A tyrosine stands out from a helix of the target, a bacterial response regulator receiver protein, close to an arginine, a lysine and a proline-bearing loop. Our binder is a 64-residue miniprotein. Every structure and binding verdict here comes from computation rather than experiment.

The target reads: MRKILIIDDSLYQRRSIRKILSQKPYEIQEATNGREGLEMLKSYQPDCVILDILMPDMDGLAFLATTQKQGETTPIIVLTADIQETTRRECQRLGASAIEYKPLSPLDSEKFLEMVERIIQSKGGAST

The starting binder reads: VSERLTLAEARARLLRILAGAPESERDWYISQFLDSAEDGRLIYRDIAQFARQFETYEARRRAQ

Backbone model:
């Protein structure tokens, strides 16, 4: 059973992401801010994180920097409304596994789900 | 300061934002917004943010 953690301060966004993810047998938990997300990363131990960047207090770049400093290996997929190239480069530098842009469309849900599975499997395939 | 909208006001704004979208996509987004309402109201800031996001998304889709 794949475990997904959603970190986003918007109820609308979390509901939309969960609705798309519901097409797969994922276990899903949600955090409403970056600090709660860090706590749940430890306690829930998800297989993948879906992370928003534009959050009050601890934004998603601060979250990524913290997890990188802690040596976290859980893949993190950024899903953000921030289309600035500098943000994209910073997410890549801080170790994001993928960067996707809001809004998620139901017309693109299959591609999004395939990307999520590919990223989780690429981590699981590291055993040799 | 966040302005709160009635469901009718929110729906009217969302319909204008989504005028160019296929009916199924439009219905999906509206359903998700209405389901997120608190005390029968939606936060204007969330709808305004969605408008900018969808405009960018739609421009990319048209360029293809």
């Amino acid at each position: 059973m794949r475990k997904i953690l959603i970190i986003d301060d918007s109820l609308y966004q979390r509901r939309s992401i969960r609705k798309i993810l519901s097409q797969k047998p994922y276990e899903i938990q949600e955090a409403t801010n970056g600090r709660e997300g860090l706590e749940m990363l430890k306690s829930y131990q998800p297989d993948c994180v879906i992370l928003d960047i534009l959050m009050p207090d601890m934004d998603g770049l601060a979250f990524l920097a913290t997890t990188q400093k802690q040596g976290e290996t859980t893949p993190i997929i950024v899903l953000t409304a921030d289309i600035q190239e500098t943000t994209r480069r910073e997410c890549q530098r801080l170790g994001a596994s993928a960067i996707e842009y809001k809004p998620l469309s139901p017309l693109d849900s299959e591609k999004f789900l395939e990307m999520v599975e590919r990223i989780i499997q690429s981590k699981g395939g590291a055993s040799t | 300061v966040s302005e709160r909208l009635t469901l009718a006001e929110a729906r009217a704004r969302l319909l204008r934002i989504l005028a160019g979208a296929p009916e199924s996509e439009r219905d999906w987004y509206i359903s998700q917004f209405l389901d997120s309402a608190e005390d029968g109201r939606l936060i204007y800031r969330d709808i305004a943010q969605f408008a900018r996001q969808f405009e960018t998304y739609e421009a990319r889709r048209r360029a293809q």

Edits are always to the binder. The target residues we discuss are numbered 9 to 20 or 81 upward, and all others are the binder's. The starting design is our first lead.

Problem. Take p.Glu3Arg and p.Trp28Phe. Glu3 lies in a loop with no lasting target contact, while Trp28, in the second helix, rests against the target's Ser16, Lys19, Ile20 and Pro106. Is the binder predicted to become less sticky?

Solution. No, it is predicted to be stickier, and both edits enter the current lead. Phe28 keeps the same partners and Arg3 gains none, although Tyr29 loses a hydrogen bond to the backbone of the target's Leu104. A smaller aromatic ring apparently suffices here, but the contacts do not explain the gain.

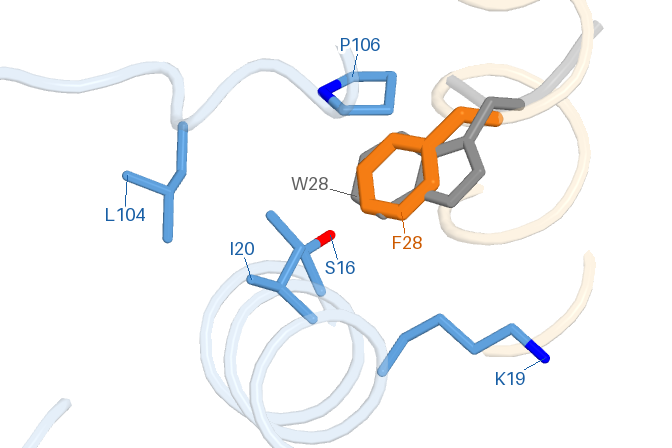
The edit p.Trp28Phe, with the old side chain gray, the new one orange and target residues, including Lys19, Ile20 and Pro106, blue. The close-ups each come from a single predicted structure, whose polar contacts are dashed; the text follows the consensus of the predictions, so the two can differ.

Problem. Consider p.Gln32Val with p.Phe54Gln. Gln32 lies against the target's Tyr12, Ser16 and Lys19, and Phe54, in the third helix, grazes Pro103. Is predicted binding worse than the current lead's?

Solution. Yes, far worse, with no reliable placement on the target. Phe54 may support the binder's own fold in a way polar glutamine cannot, but this pair cannot separate the edits.

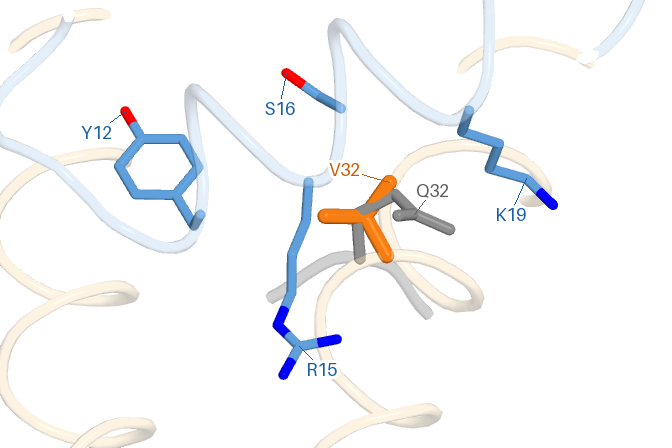
The edit p.Gln32Val beside target Tyr12, Arg15, Ser16 and Lys19.

Problem. Next come p.Ser24Ala and p.Tyr57Trp. Ser24 brushes the target's Pro106 and Leu107. Tyr57 covers Pro103 and Ser105 and hydrogen-bonds to Ser105 and Asp108. Going by the prediction, would we regret ordering this design?

Solution. Probably, since predicted binding falls sharply and the pose is uncertain. Tryptophan is bulkier and lacks tyrosine's hydroxyl, so it may fit this loop poorly.

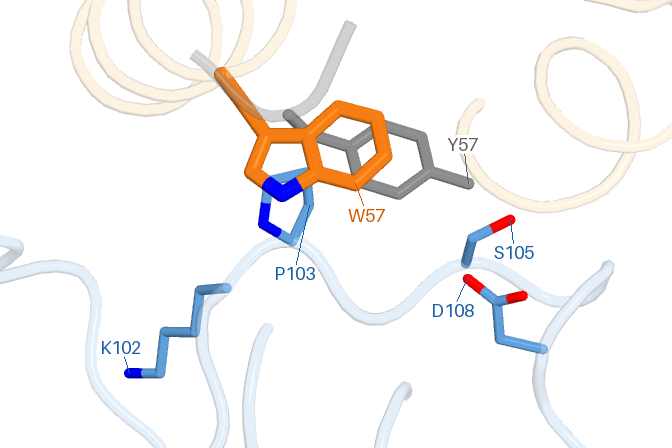
The edit p.Tyr57Trp near target Pro103, Ser105 and Asp108.

Problem. Now combine p.Gln32Val, p.Phe33Met and p.Glu38Arg. Gln32 meets the target's Tyr12, Ser16 and Lys19, Phe33 leans on Tyr12, and Glu38 skims Leu11. Is predicted binding preserved, improved or reduced?

Solution. Greatly improved, and all three edits join the current lead. Val32 adds Arg15 to its partners, Met33 only grazes Tyr12, and Arg38 sits near the like-charged Arg15. Tyr29 shifts from Pro103 to Pro106, regains its bond to Leu104, and hydrogen-bonds through its own backbone to Tyr12.

Compact, nonpolar valine may let the helices nestle together, though no edit can claim the credit alone. Its presence here also casts suspicion on p.Phe54Gln for the earlier loss.

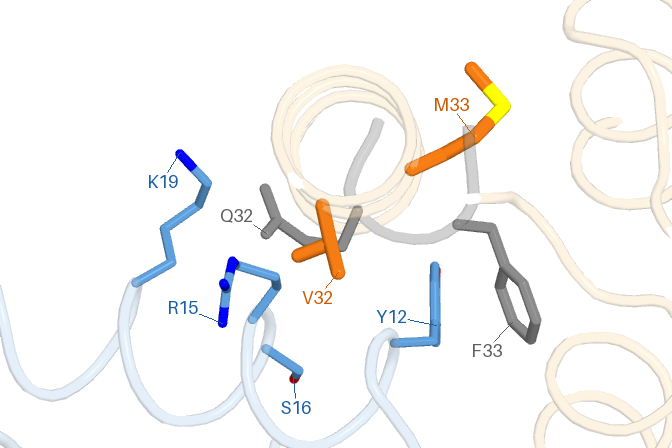
The edits p.Gln32Val and p.Phe33Met facing target Tyr12, Arg15, Ser16 and Lys19.

Problem. Try p.Phe28Leu, p.Arg41Tyr and p.Phe54Val. Phe28 sits against the target's Lys19, Ile20 and Pro106, while loop residue Arg41 brushes Leu11 and Phe54 brushes Pro103. Should we expect a less sticky binder?

Solution. Yes, far less sticky in the prediction, which finds no convincing pose. Two aromatic rings vanish together, and the smaller replacements may leave gaps at the interface or within the binder.

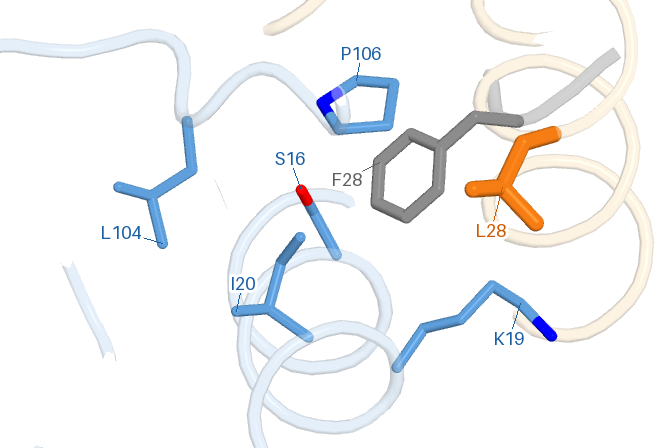
The edit p.Phe28Leu, laid onto the earlier pose, near target Lys19, Ile20 and Pro106.

Problem. Consider p.Ser31Glu and p.Asp46Leu. Ser31 touches the target's Lys19, while Asp46 hydrogen-bonds to Ser10 and lies against it and Tyr12. Does this design trail the current lead in modelled binding?

Solution. Yes, by a long way, and its placement is unreliable. Leucine cannot make aspartate's side-chain hydrogen bond, a plausible cost that glutamate near Lys19 does not appear to repay.

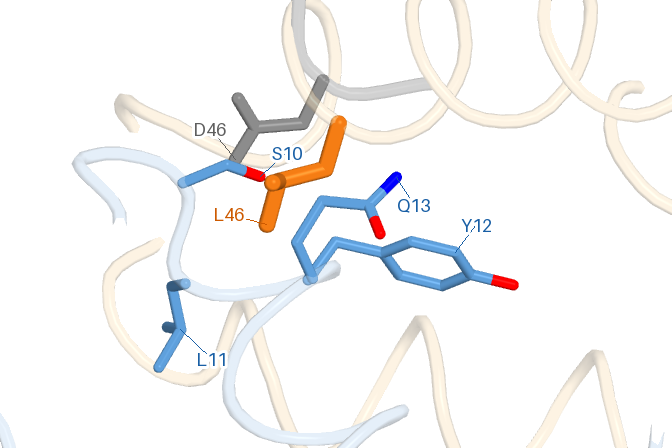
The edit p.Asp46Leu, laid onto the earlier pose, beside target Ser10 and Tyr12.

Problem. Take p.Glu25Tyr with p.Asp46Glu. Glu25 hydrogen-bonds to the target's Ser105 and rests on Pro106 and Leu107, and Asp46 bonds to Ser10. Would the prediction make us regret this order?

Solution. Probably, as computed binding is much weaker. Tyr25 touches Ser105 and Pro106 but loses the hydrogen bond and Leu107. Glu46 trades the Ser10 bond for bonds to the backbone of Leu11 and Tyr12. Its extra length may displace the binder, so new hydrogen bonds need not mean progress.

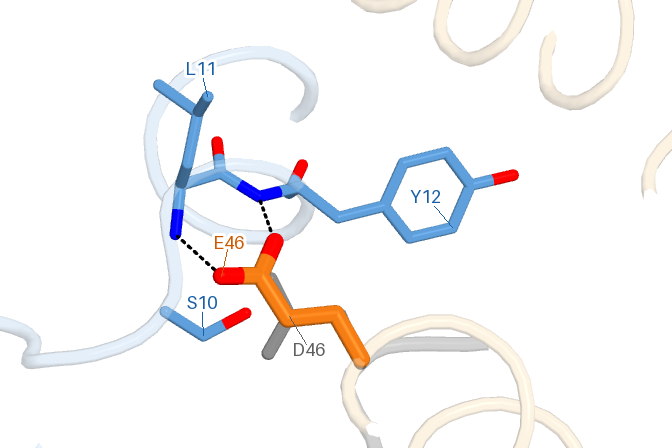
The edit p.Asp46Glu beside target Ser10, Leu11 and Tyr12.

Problem. Now we trim with p.Tyr29Phe and p.Ile47Val. Tyr29 hydrogen-bonds to the target's Tyr12 and Leu104 and touches Pro106, while Ile47 presses against Tyr12. Does modelled binding hold, rise or fall?

Solution. It falls steeply. Phe29 lies along Pro103, Ser105 and Pro106 without those hydrogen bonds, and Val47 no longer reaches Tyr12. The missing hydroxyl and the missing methyl could each matter.

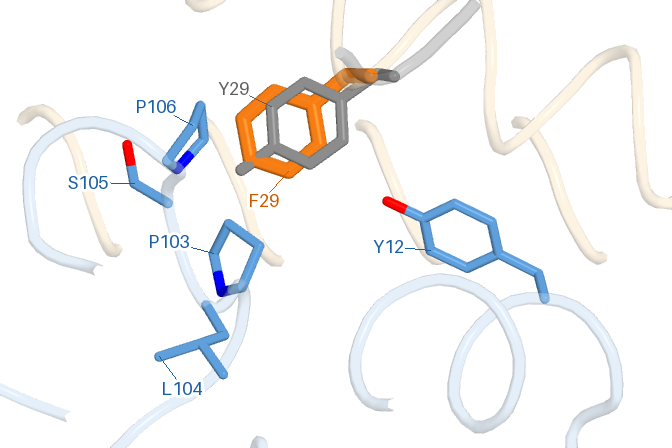
The edit p.Tyr29Phe among target Tyr12, Pro103, Leu104, Ser105 and Pro106.

Problem. Here are p.Ser31Tyr and p.Phe54Tyr. Ser31 contacts the target's Lys19, and Phe54 lightly meets Pro103. Is the binder expected to lose stickiness?

Solution. Yes, a great deal is predicted to go. Both tyrosines keep the old contacts, but Asp35 switches its salt bridge from Lys19 to Arg15, and Tyr29 leaves Pro106. The added bulk may disturb neighbors without gaining a partner.

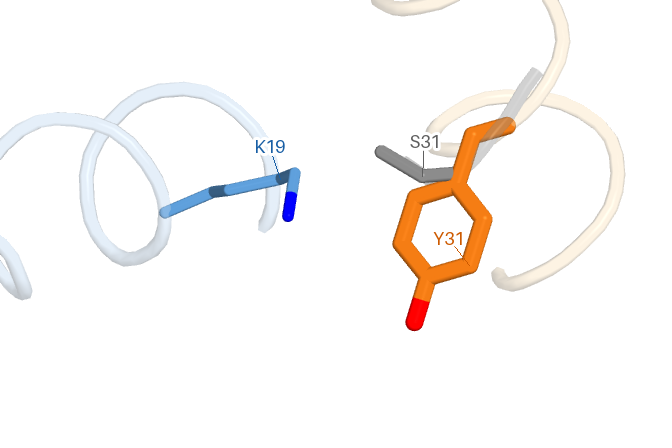
The edit p.Ser31Tyr next to target Lys19.

Problem. Pair p.Ile47Val with p.Glu58Leu. Ile47 rests on the target's Tyr12, and Glu58 has no persistent target contact. Is predicted binding poorer than the current lead's?

Solution. Yes, much poorer. Val47 again loses Tyr12, Leu58 finds no partner, and Asp35 and Asp39 stop nestling against Arg15. The repeated loss suggests that isoleucine's reach matters, although this edit is never tested alone.

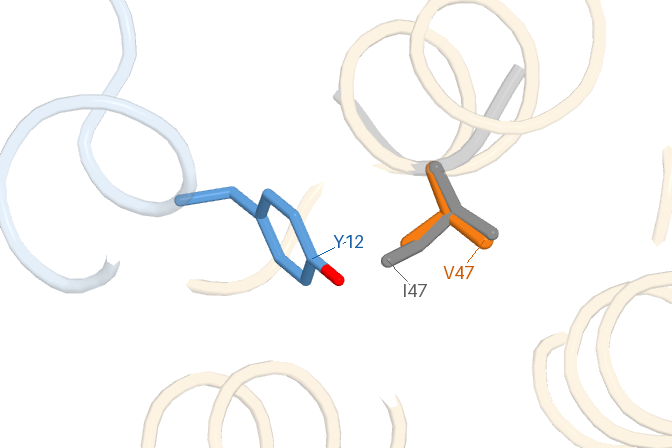
The edit p.Ile47Val near target Tyr12.

Problem. Both p.Asp35Glu and p.Arg61Lys conserve charge. Asp35 lies against the target's Arg15 and forms a salt bridge with Lys19, while Arg61 skims Leu107. Is this an order we should expect to regret?

Solution. Probably, for predicted binding drops heavily. Glu35 keeps the salt bridge but leaves Arg15, Lys61 loses touch with the target, and Asp46 no longer rests against Ser10. Side-chain length and shape seem to matter as well as charge.

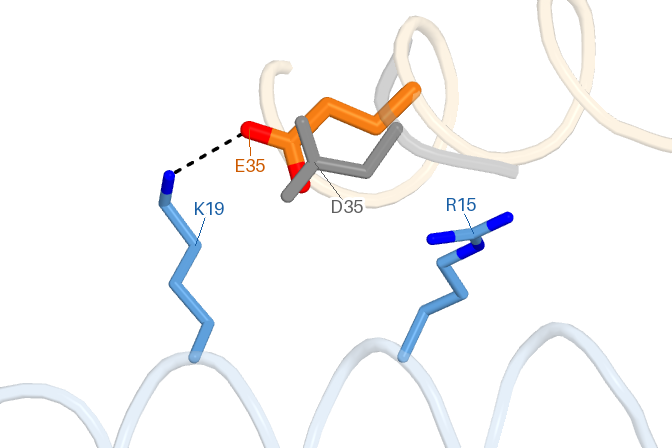
The edit p.Asp35Glu with target Arg15 and Lys19.

Problem. Consider p.Glu25Lys, p.Gln53Gly and p.Tyr57Ser. Glu25 and Tyr57 both hydrogen-bond to the target's Ser105. Gln53 bonds to Gln13 and touches Ala81, Lys102 and Pro103. Is computed binding kept, strengthened or weakened?

Solution. Greatly weakened, with no trustworthy pose. Reversing a charge and cutting back two large side chains probably strips away much of the grip on the target's loop, and glycine may also loosen the helix.

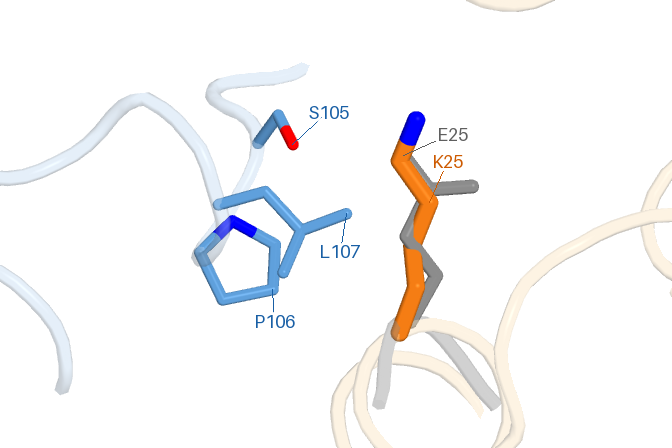
The edit p.Glu25Lys near target Ser105, Pro106 and Leu107.

Problem. Try p.Ser36Glu and p.Gly40Phe. Ser36 rests against the target's Leu11, which loop residue Gly40 just reaches. Does predicted stickiness decline?

Solution. Yes, steeply. Glu36 only brushes Arg15, Phe40 makes no lasting contact, and Tyr29 loses its bond to Tyr12. Small residues may be what lets this corner approach Leu11.

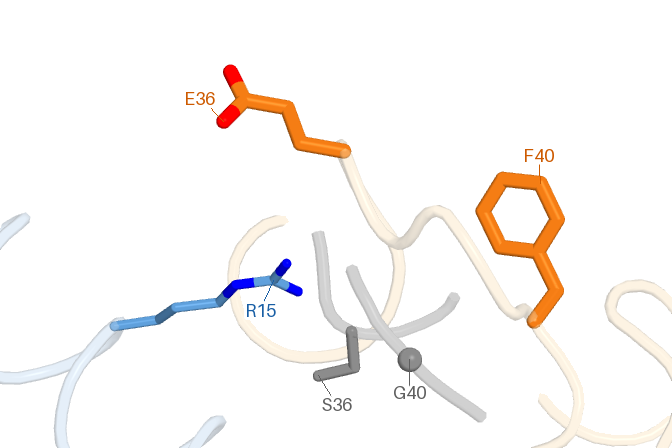
The edits p.Ser36Glu and p.Gly40Phe near target Arg15, with the old binder laid onto the new pose.

Problem. Take p.Met33Ala, p.Arg60His and p.Arg61Ser. The old residues make only glancing contact with the target's Tyr12, Ile83 and Leu107, respectively. Is this design expected to bind worse than the current lead?

Solution. Yes, far worse is the prediction, and the pose is unresolved. Such light contacts do not explain it, though methionine might help fill the space between the binder's helices.

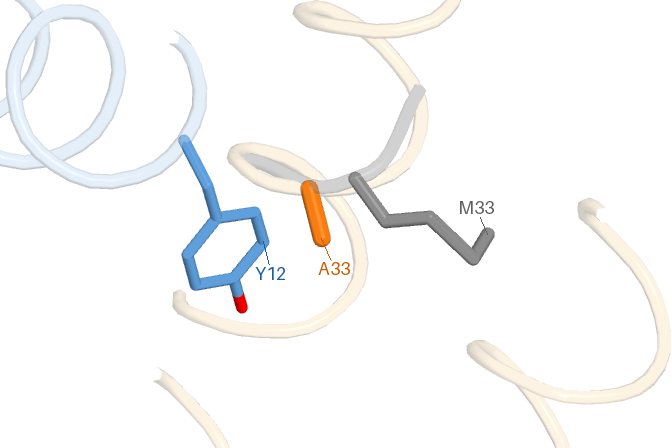
The edit p.Met33Ala, laid onto the earlier pose, near target Tyr12.

Problem. Next are p.Glu25Thr and p.Arg45Lys. Glu25 bonds to the target's Ser105 and contacts Pro106 and Leu107, and Arg45 grazes Asp9. On predicted binding, would we be sorry to order it?

Solution. Probably, since the computed loss is large. Thr25 retains only Pro106, and Lys45 has no stable contact. Threonine can hydrogen-bond, but seems too short to reach Ser105.

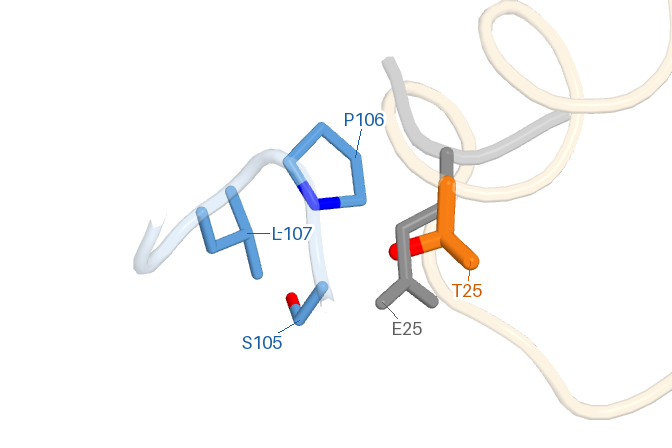
The edit p.Glu25Thr beside target Ser105, Pro106 and Leu107.

Problem. Combine p.Met33Leu, p.Phe50Gln and p.Tyr57Phe. Met33 brushes the target's Tyr12, Phe50 spans Tyr12 and Pro103, and Tyr57 covers Pro103 while bonding to Ser105. Is predicted binding unchanged, better or worse?

Solution. Much worse, and no dependable pose emerges. Glutamine removes a ring linking the target's helix and loop, while Phe57 lacks the hydroxyl for Ser105. Either could be responsible, as could Leu33.

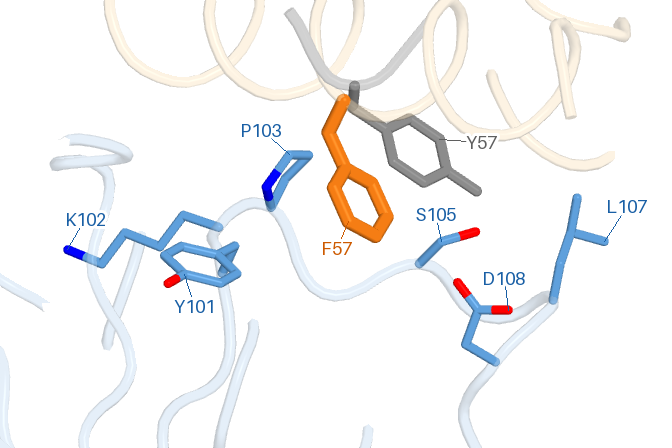
The edit p.Tyr57Phe, laid onto the earlier pose, near target Pro103, Ser105 and Asp108.

Problem. Consider p.Pro22Glu, p.Glu25Pro and p.Arg61Tyr. Pro22 and Arg61 skim the target's Leu107, and Glu25 bonds to Ser105. Does the model make this binder less sticky?

Solution. Yes, far less, and it cannot place the binder with confidence. Proline cannot supply glutamate's hydrogen bond and may distort the helix, though its companions could contribute.

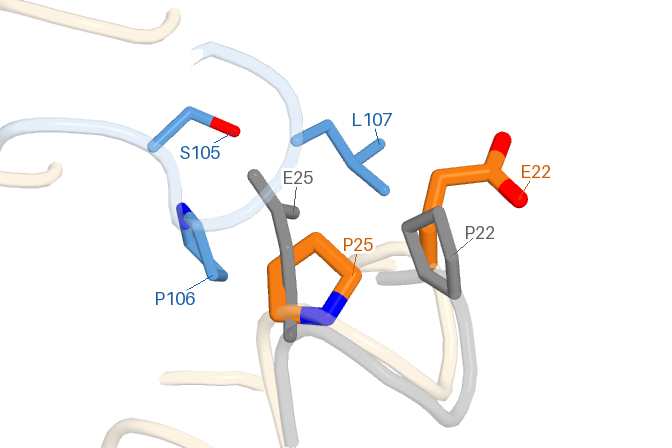
The edits p.Glu25Pro and p.Pro22Glu near target Ser105, Pro106 and Leu107.

The best design therefore carries p.Glu3Arg, p.Trp28Phe, p.Gln32Val, p.Phe33Met and p.Glu38Arg. It is predicted to bind far better than the start, with a confidently modelled interface.

Its sequence reads: VSRRLTLAEARARLLRILAGAPESERDFYISVMLDSARDGRLIYRDIAQFARQFETYEARRRAQ

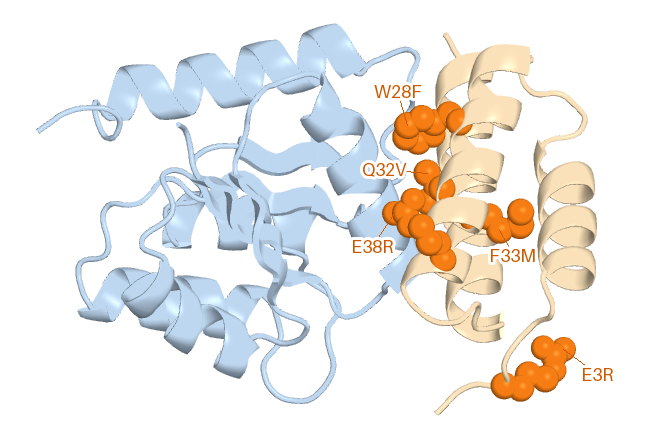
The whole final complex, with the target pale blue, the binder pale orange and the changed side chains as orange spheres.

What does this target want? Since edits always come in groups, the answer is an inference. The predictions favor nonpolar side chains around its Tyr12, supplied by binder Val32, Ile47 and Phe50, and an aromatic ring at binder position 28 against Lys19, Ile20 and Pro106. They favor Asp35 and Asp39 opposite the target's Lys19 and Arg15, with Asp46 bonding to Ser10 and Gln53 to Gln13. Along the target's loop, they favor binder Glu25 and Tyr57 bonding to Ser105, and Tyr29 to the backbone of Leu104.

The predictions argue against enlarging binder positions 31, 36 and 40, shortening Ile47, lengthening Asp35 or Asp46, replacing Phe54, or giving up the hydrogen bonds to that loop.